Student: Which residue stands out at this site?

Tutor: An asparagine on a strand of the target, a DUF3168 domain-containing protein from Bacillales. Two helices of an 87-residue minibinder meet over it. No binder here has been made or tested; structures and outcomes alike are computed.

Student: The target sequence is: MRMAEVESYVKSLVPHTYYAYSFPTTGRDDSVVILINGGFPTEETGVRRPSIQLLVRGTPNDKAGAEEMAYRLYDAMKFKRDFMIGETSVVEMKAMQSAPTWTGEDGAKRPIFSLNFETTIRN

The starting binder is: MSSKEREELKKVLKRRFKKLMKNMSEELKQYVDQTMRSLLNYVDEMDDEDFEERKHDLSDDENIIQLVKYVPQHFQQVQRRLKKEKS

Here is the predicted structure of the unmutated complex.
């Protein structure tokens, strides 16, 4: 499962500005960082469970706007079955939380919410 | 050309992640190690334009520190979920 494919998939659900792994210095305030995290624990059956994490950032002092975007992404991704991310067959994707997680503000008072999804992929 | 620069960026990333992982539990180390491997693969898979645009941001100390901050929070949520499912 490749970052470019995950980005294309997430953009297809919610058009927005996305960046991989970190917010660029010159990036938009209102944007989303995508991380592909290692699945935990190592699967006893050999089944791979990569995680998709989204860091949803808003404009300075606009927590409500960032939260609204986080809920749009959460609702779009919280439970899906039997679909493709690029060439990767995803058996199931589910949110690891019942609502977006507030993580605070960065140094420029831009609010950040975290979304965490676990996938089960077919080899 | 860009292959050499990509290898240098990957060396920096590996060094920084190893340093930050030094005091982590073995389970968290494995989780963060997989995240690091995904980032290293991304560095290899980027086209040259994206690489030139992002190479300094991706190697920035503050961004790596923040990445390691957010990944453990995700790991804790996964552990809580797995505990419930086993119960």

True or false: Gln79Asn strengthens binding.

Tutor: False; predicted binding is essentially unchanged. The shorter amide in helix 4 no longer reaches target Phe40, apparently a dispensable contact. The starting binder remains our template, the best design so far.

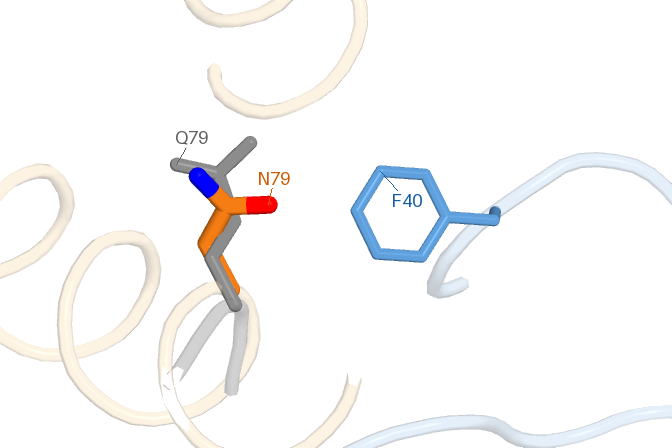
Gln79Asn near Phe40, with the old side chain gray, the new one orange and target residues blue. Dashes in these pictures mark polar contacts in a single prediction; the text goes by what most predictions agree on, which may be fewer bonds.

Student: Assume Asp57Leu is introduced. Is binding predicted to drop?

Tutor: Yes. Leucine, in helix 3, still rests on target Pro24 but cannot make aspartate's hydrogen bonds to Thr25. Binder Arg54 also loses contacts with that loop, which seems to prefer polar partners.

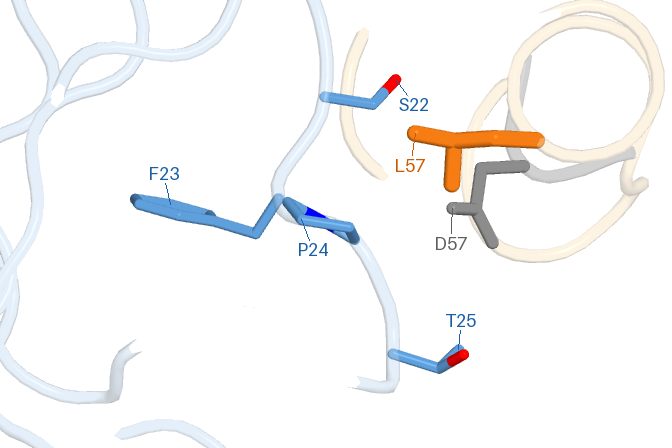
Asp57Leu beside target Ser22, Pro24 and Thr25.

Student: Is the Ser38Asn mutant a stronger binder?

Tutor: Yes, it is predicted to be stronger. Serine in helix 2 only leans on target Ile36, while the longer asparagine also hydrogen-bonds to its backbone, plausibly explaining the gain. This becomes the template.

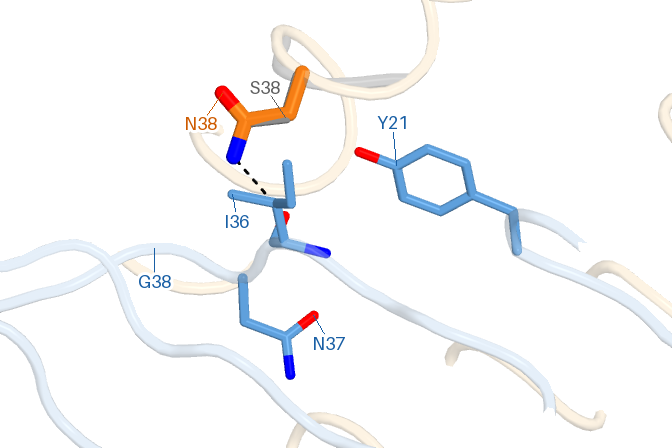
Ser38Asn beside target Ile36, Asn37 and Gly38.

Student: I'm worried Tyr70Glu might wreck binding. Should I be?

Tutor: Yes, binding is predicted to worsen. The helix 4 tyrosine covers target Leu55 and Thr103, and its backbone hydrogen-bonds to Gln53. Glutamate keeps only Leu55, and its charge probably suits that greasy neighbor poorly.

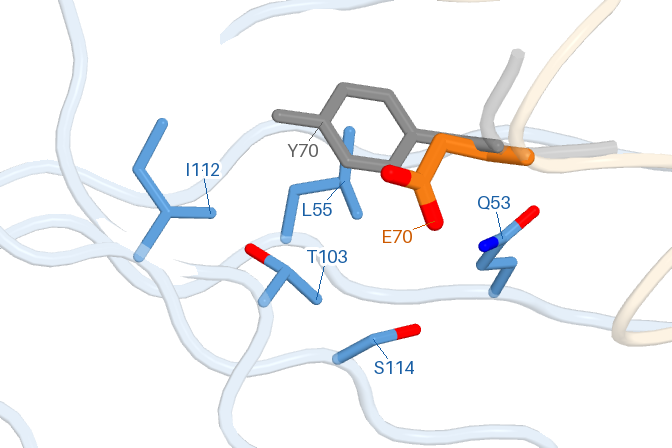
Tyr70Glu near target Gln53, Leu55 and Thr103.

Student: True or false: His74Asn strengthens binding.

Tutor: True, predicted binding improves. Histidine in helix 4 hydrogen-bonds to target Asn37 and Asn116; asparagine keeps both and adds Ser51. A compact amide, both donor and acceptor, seems to fit this polar cluster better. The template takes it on.

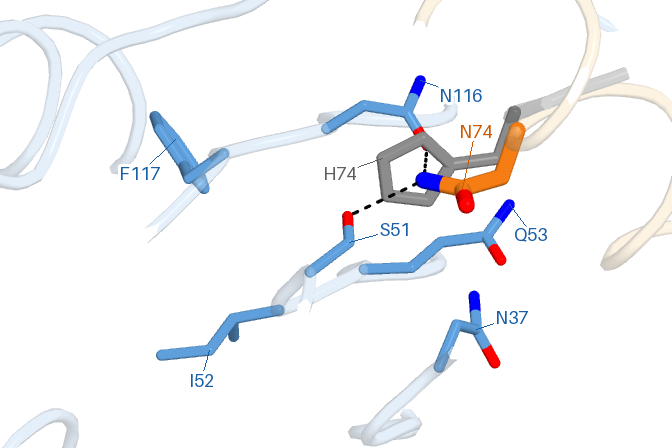
His74Asn among target Asn37, Ser51, Gln53 and Asn116.

Student: Suppose we introduce Thr35Glu. Is binding predicted to drop?

Tutor: Yes, sharply. The helix 2 threonine nestles against target Asn37 and hydrogen-bonds to it and to the Gly38 backbone. Glutamate retains only the bond to Asn37, and may be too long for the space.

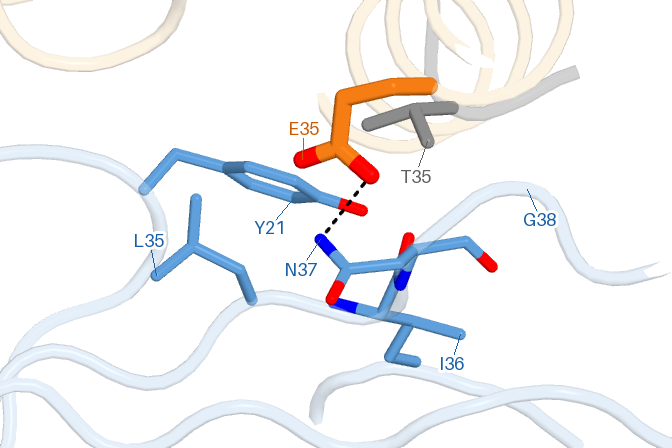
Thr35Glu beside target Asn37 and Gly38.

Student: Is Thr35Ile a stronger binder?

Tutor: No, it is predicted to be far weaker. Isoleucine is branched like threonine and still touches target Asn37, but forms neither hydrogen bond. Together, these mutants suggest that both small size and the hydroxyl matter.

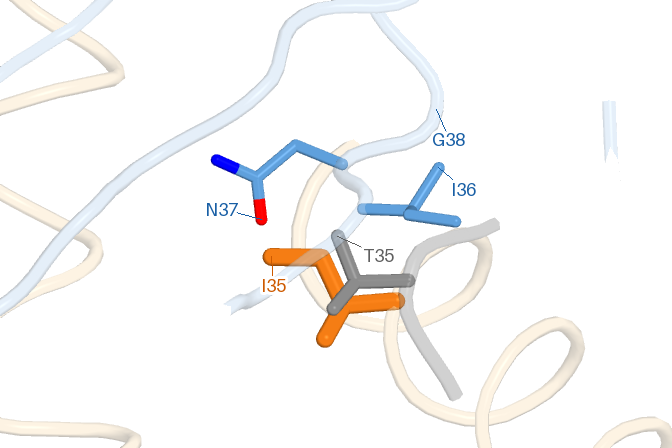
Thr35Ile beside target Ile36, Asn37 and Gly38.

Student: Should I worry that Leu58Val might ruin binding?

Tutor: Yes, the predicted loss is large. Leucine in helix 3 only grazes target Ala20, Tyr21 and Ser22, and valine only Ser22. Such faint contacts don't explain the drop; perhaps leucine supports the binder's own fold.

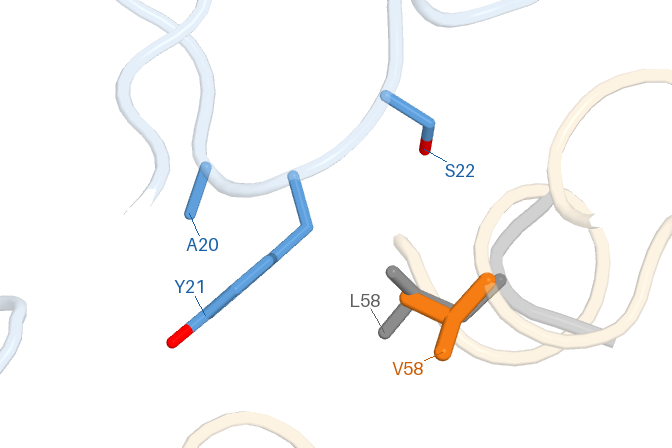
Leu58Val near target Ala20, Tyr21 and Ser22.

Student: True or false: Arg81Ala strengthens binding.

Tutor: False; predicted binding gets weaker. The helix 4 arginine forms a salt bridge with target Glu118, which probably outweighs its closeness to the positive Lys94. Alanine merely touches Met96.

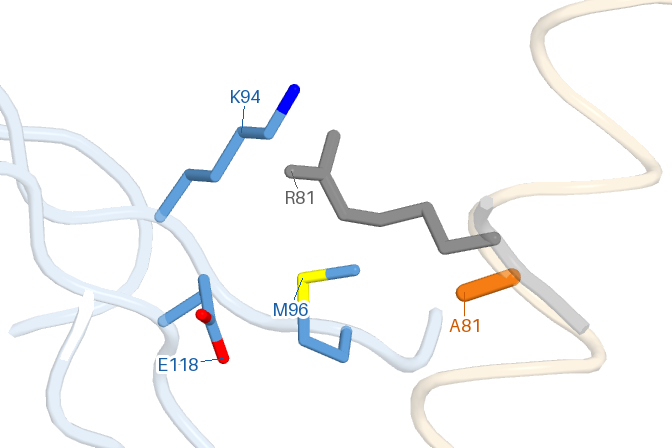
Arg81Ala near target Lys94, Met96 and Glu118.

Student: Assume Arg54Val goes in. Is binding predicted to fall?

Tutor: Yes. From helix 3, arginine lies against target Pro24 and hydrogen-bonds to the Ala20 and Ser22 backbones and the Ser22 side chain. Valine, short and nonpolar, holds none of these.

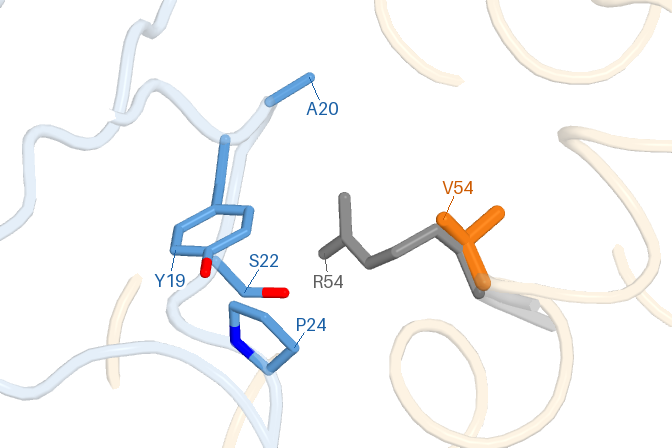
Arg54Val near target Ala20, Ser22 and Pro24.

Student: Does the Gln77Asn mutant bind more strongly?

Tutor: No, it is expected to bind more weakly. Glutamine in helix 4 lies on target Met96 and Asn116 and hydrogen-bonds to the latter. Asparagine, one carbon shorter, just brushes Met96, and binder Asn74 loses its hold on target Asn37.

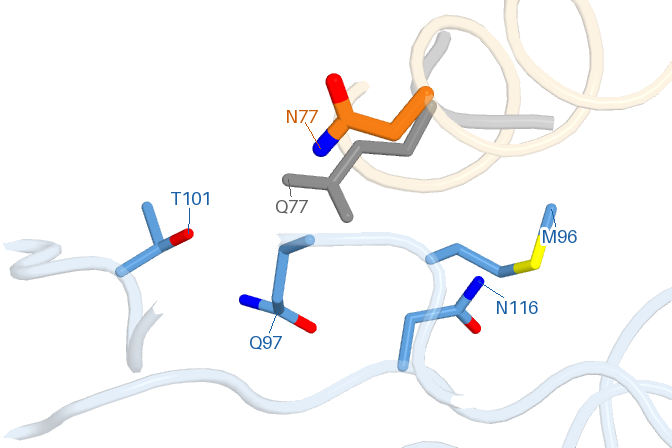
Gln77Asn near target Met96 and Asn116.

Student: I'm worried Leu39Tyr might wreck binding. Should I be?

Tutor: No, it seems to leave predicted binding alone. Either side chain in helix 2 sits against target Tyr21. Binder Lys69 gains a hydrogen bond to the target's Thr103 backbone, while binder Leu67 loses target Tyr21 and Leu35, perhaps an even trade. The template keeps leucine.

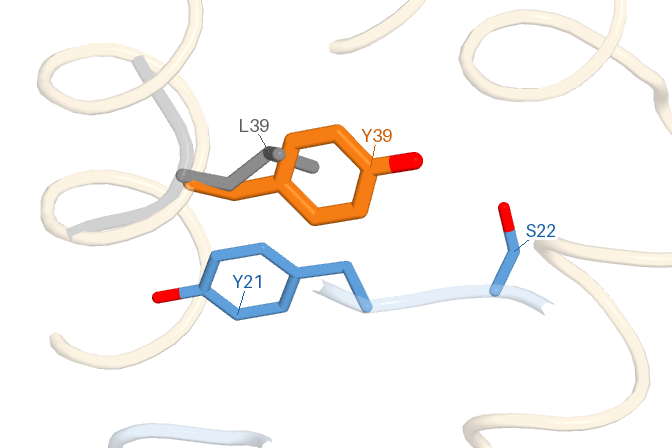
Leu39Tyr beside target Tyr21 and Ser22.

Student: True or false: Val71Ala strengthens binding.

Tutor: False; the prediction is weaker binding. Valine in helix 4 presses on target Asn37, and alanine falls short, probably leaving a gap at the center of the interface.

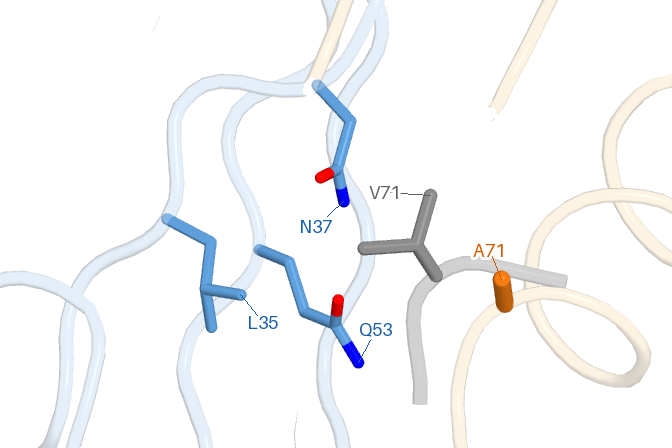
Val71Ala near target Leu35, Asn37 and Gln53.

Student: Suppose we make Tyr31Lys. Is binding predicted to drop?

Tutor: Yes, it is. The helix 2 ring lies across target Asn37 and Gly38, whereas lysine finds no lasting contact. A flexible, charged chain is probably a poor substitute for that flat surface.

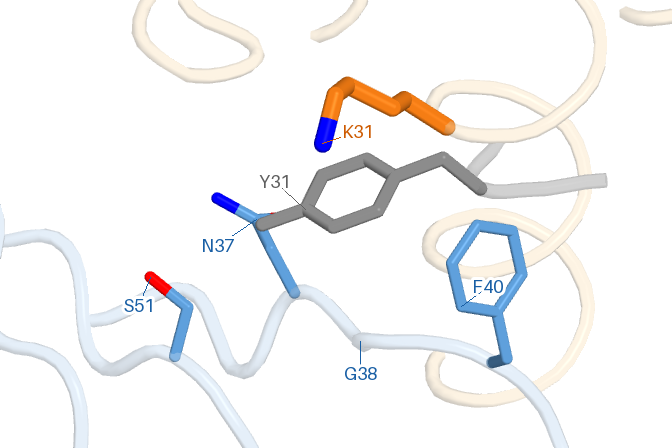
Tyr31Lys near target Asn37, Gly38 and Phe40.

Student: Is Asp57Asn a stronger binder?

Tutor: No, it is predicted to bind about as well. Asparagine stays on target Pro24 and swaps the Thr25 hydrogen bonds for ones to Ser22 and the Phe23 backbone. Given leucine's result, polarity seems to matter more than charge. The template keeps aspartate.

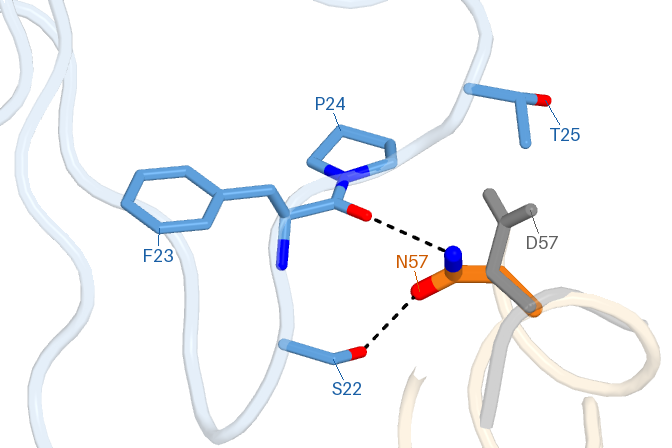
Asp57Asn beside target Ser22, Phe23, Pro24 and Thr25.

Student: Should I fear that Tyr70Ala might spoil binding?

Tutor: Yes, binding is predicted to worsen. Alanine preserves the backbone hydrogen bond to target Gln53 but uncovers Leu55 and Thr103. As with glutamate, losing the ring's coverage is the likely cost.

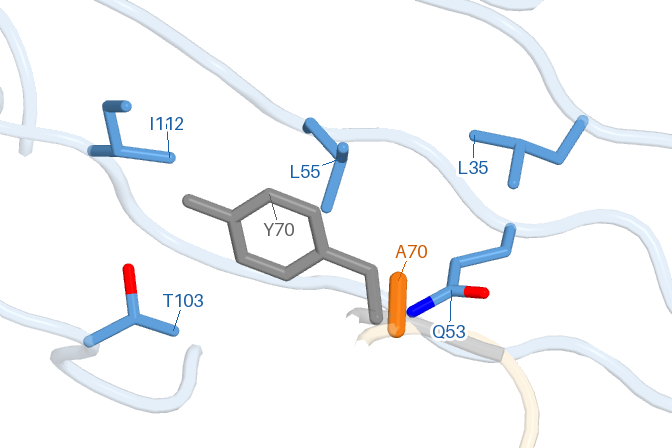
Tyr70Ala near target Gln53, Leu55 and Thr103.

Student: True or false: Leu39Phe+Leu82Arg strengthens binding.

Tutor: True, predicted binding improves. Phenylalanine keeps leucine's contact with target Tyr21. In helix 4, Leu82 has no stable target contact, but arginine forms a salt bridge with target Glu118, despite the positive Arg49 nearby. That bridge may help, though neither mutation appears alone, so neither can take the credit. Both join the template.

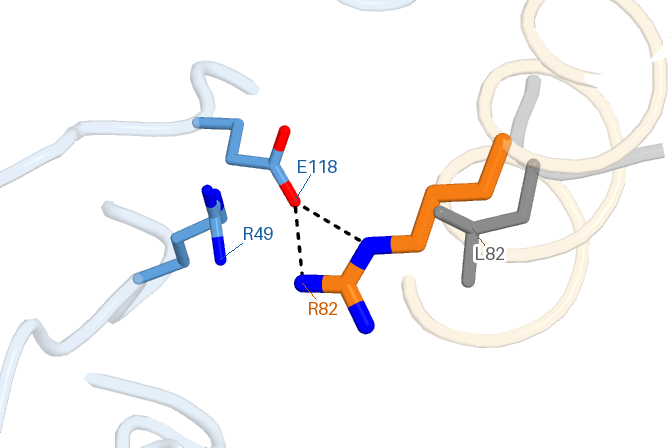
Leu82Arg near target Arg49 and Glu118.

Student: Assume Gln77Leu is introduced. Is binding predicted to drop?

Tutor: No, it's predicted to rise. Leucine gives up the hydrogen bond to target Asn116 but still lies against it and Met96, and binder Val78 regains contact with Met96. Since asparagine loses ground here, filling the space beside methionine seems more useful than offering an amide. This mutation is kept.

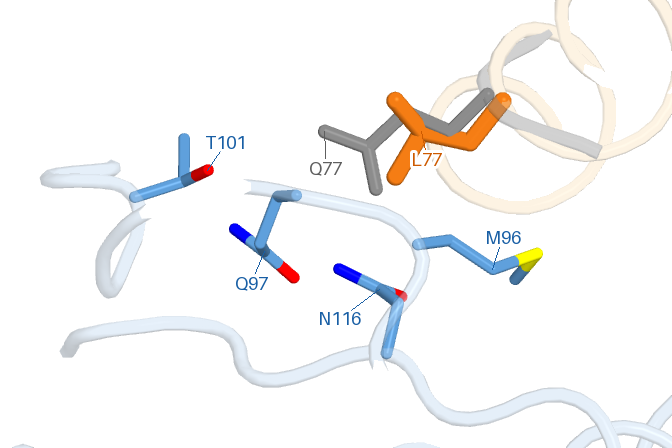
Gln77Leu near target Met96 and Asn116.

Student: Which design is best overall?

Tutor: The one carrying Ser38Asn+Leu39Phe+His74Asn+Gln77Leu+Leu82Arg. It is predicted to bind far better than the starting binder, with a confidently modelled interface.

Its sequence is: MSSKEREELKKVLKRRFKKLMKNMSEELKQYVDQTMRNFLNYVDEMDDEDFEERKHDLSDDENIIQLVKYVPQNFQLVQRRRKKEKS

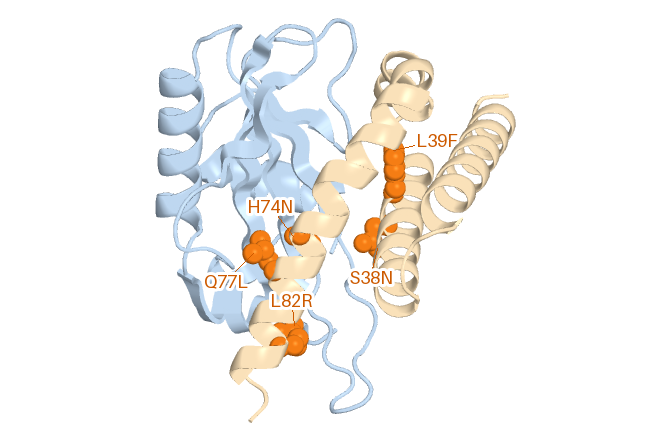
The final complex, with the target pale blue, the binder pale orange and the changed side chains as orange spheres.

Student: So what does this target want from a binder?

Tutor: The predictions favor a close fit around target Asn37 and its strand. Binder Thr35 supplies a small hydroxyl-bearing side chain, Asn38 and Asn74 supply compact hydrogen-bonding amides, and Tyr31 and Val71 provide packing.

On the target loop from Ser22 to Thr25, they favor binder Arg54 and a polar residue at 57. Binder Tyr70 covers target Leu55 and Thr103, and Leu77 gives Met96 a nonpolar partner. Target Glu118 pairs with binder Arg81 and Arg82, though the latter's own contribution is uncertain. Binder position 39 accommodates leucine or an aromatic ring against target Tyr21, and 79 tolerates a shorter amide.

The predictions argue against losing the rings at binder positions 31 and 70, shrinking 71 or 77, or putting nonpolar residues at 54, 57 or 81. Above all, they favor keeping Thr35 and Leu58, even though the latter hardly meets the target.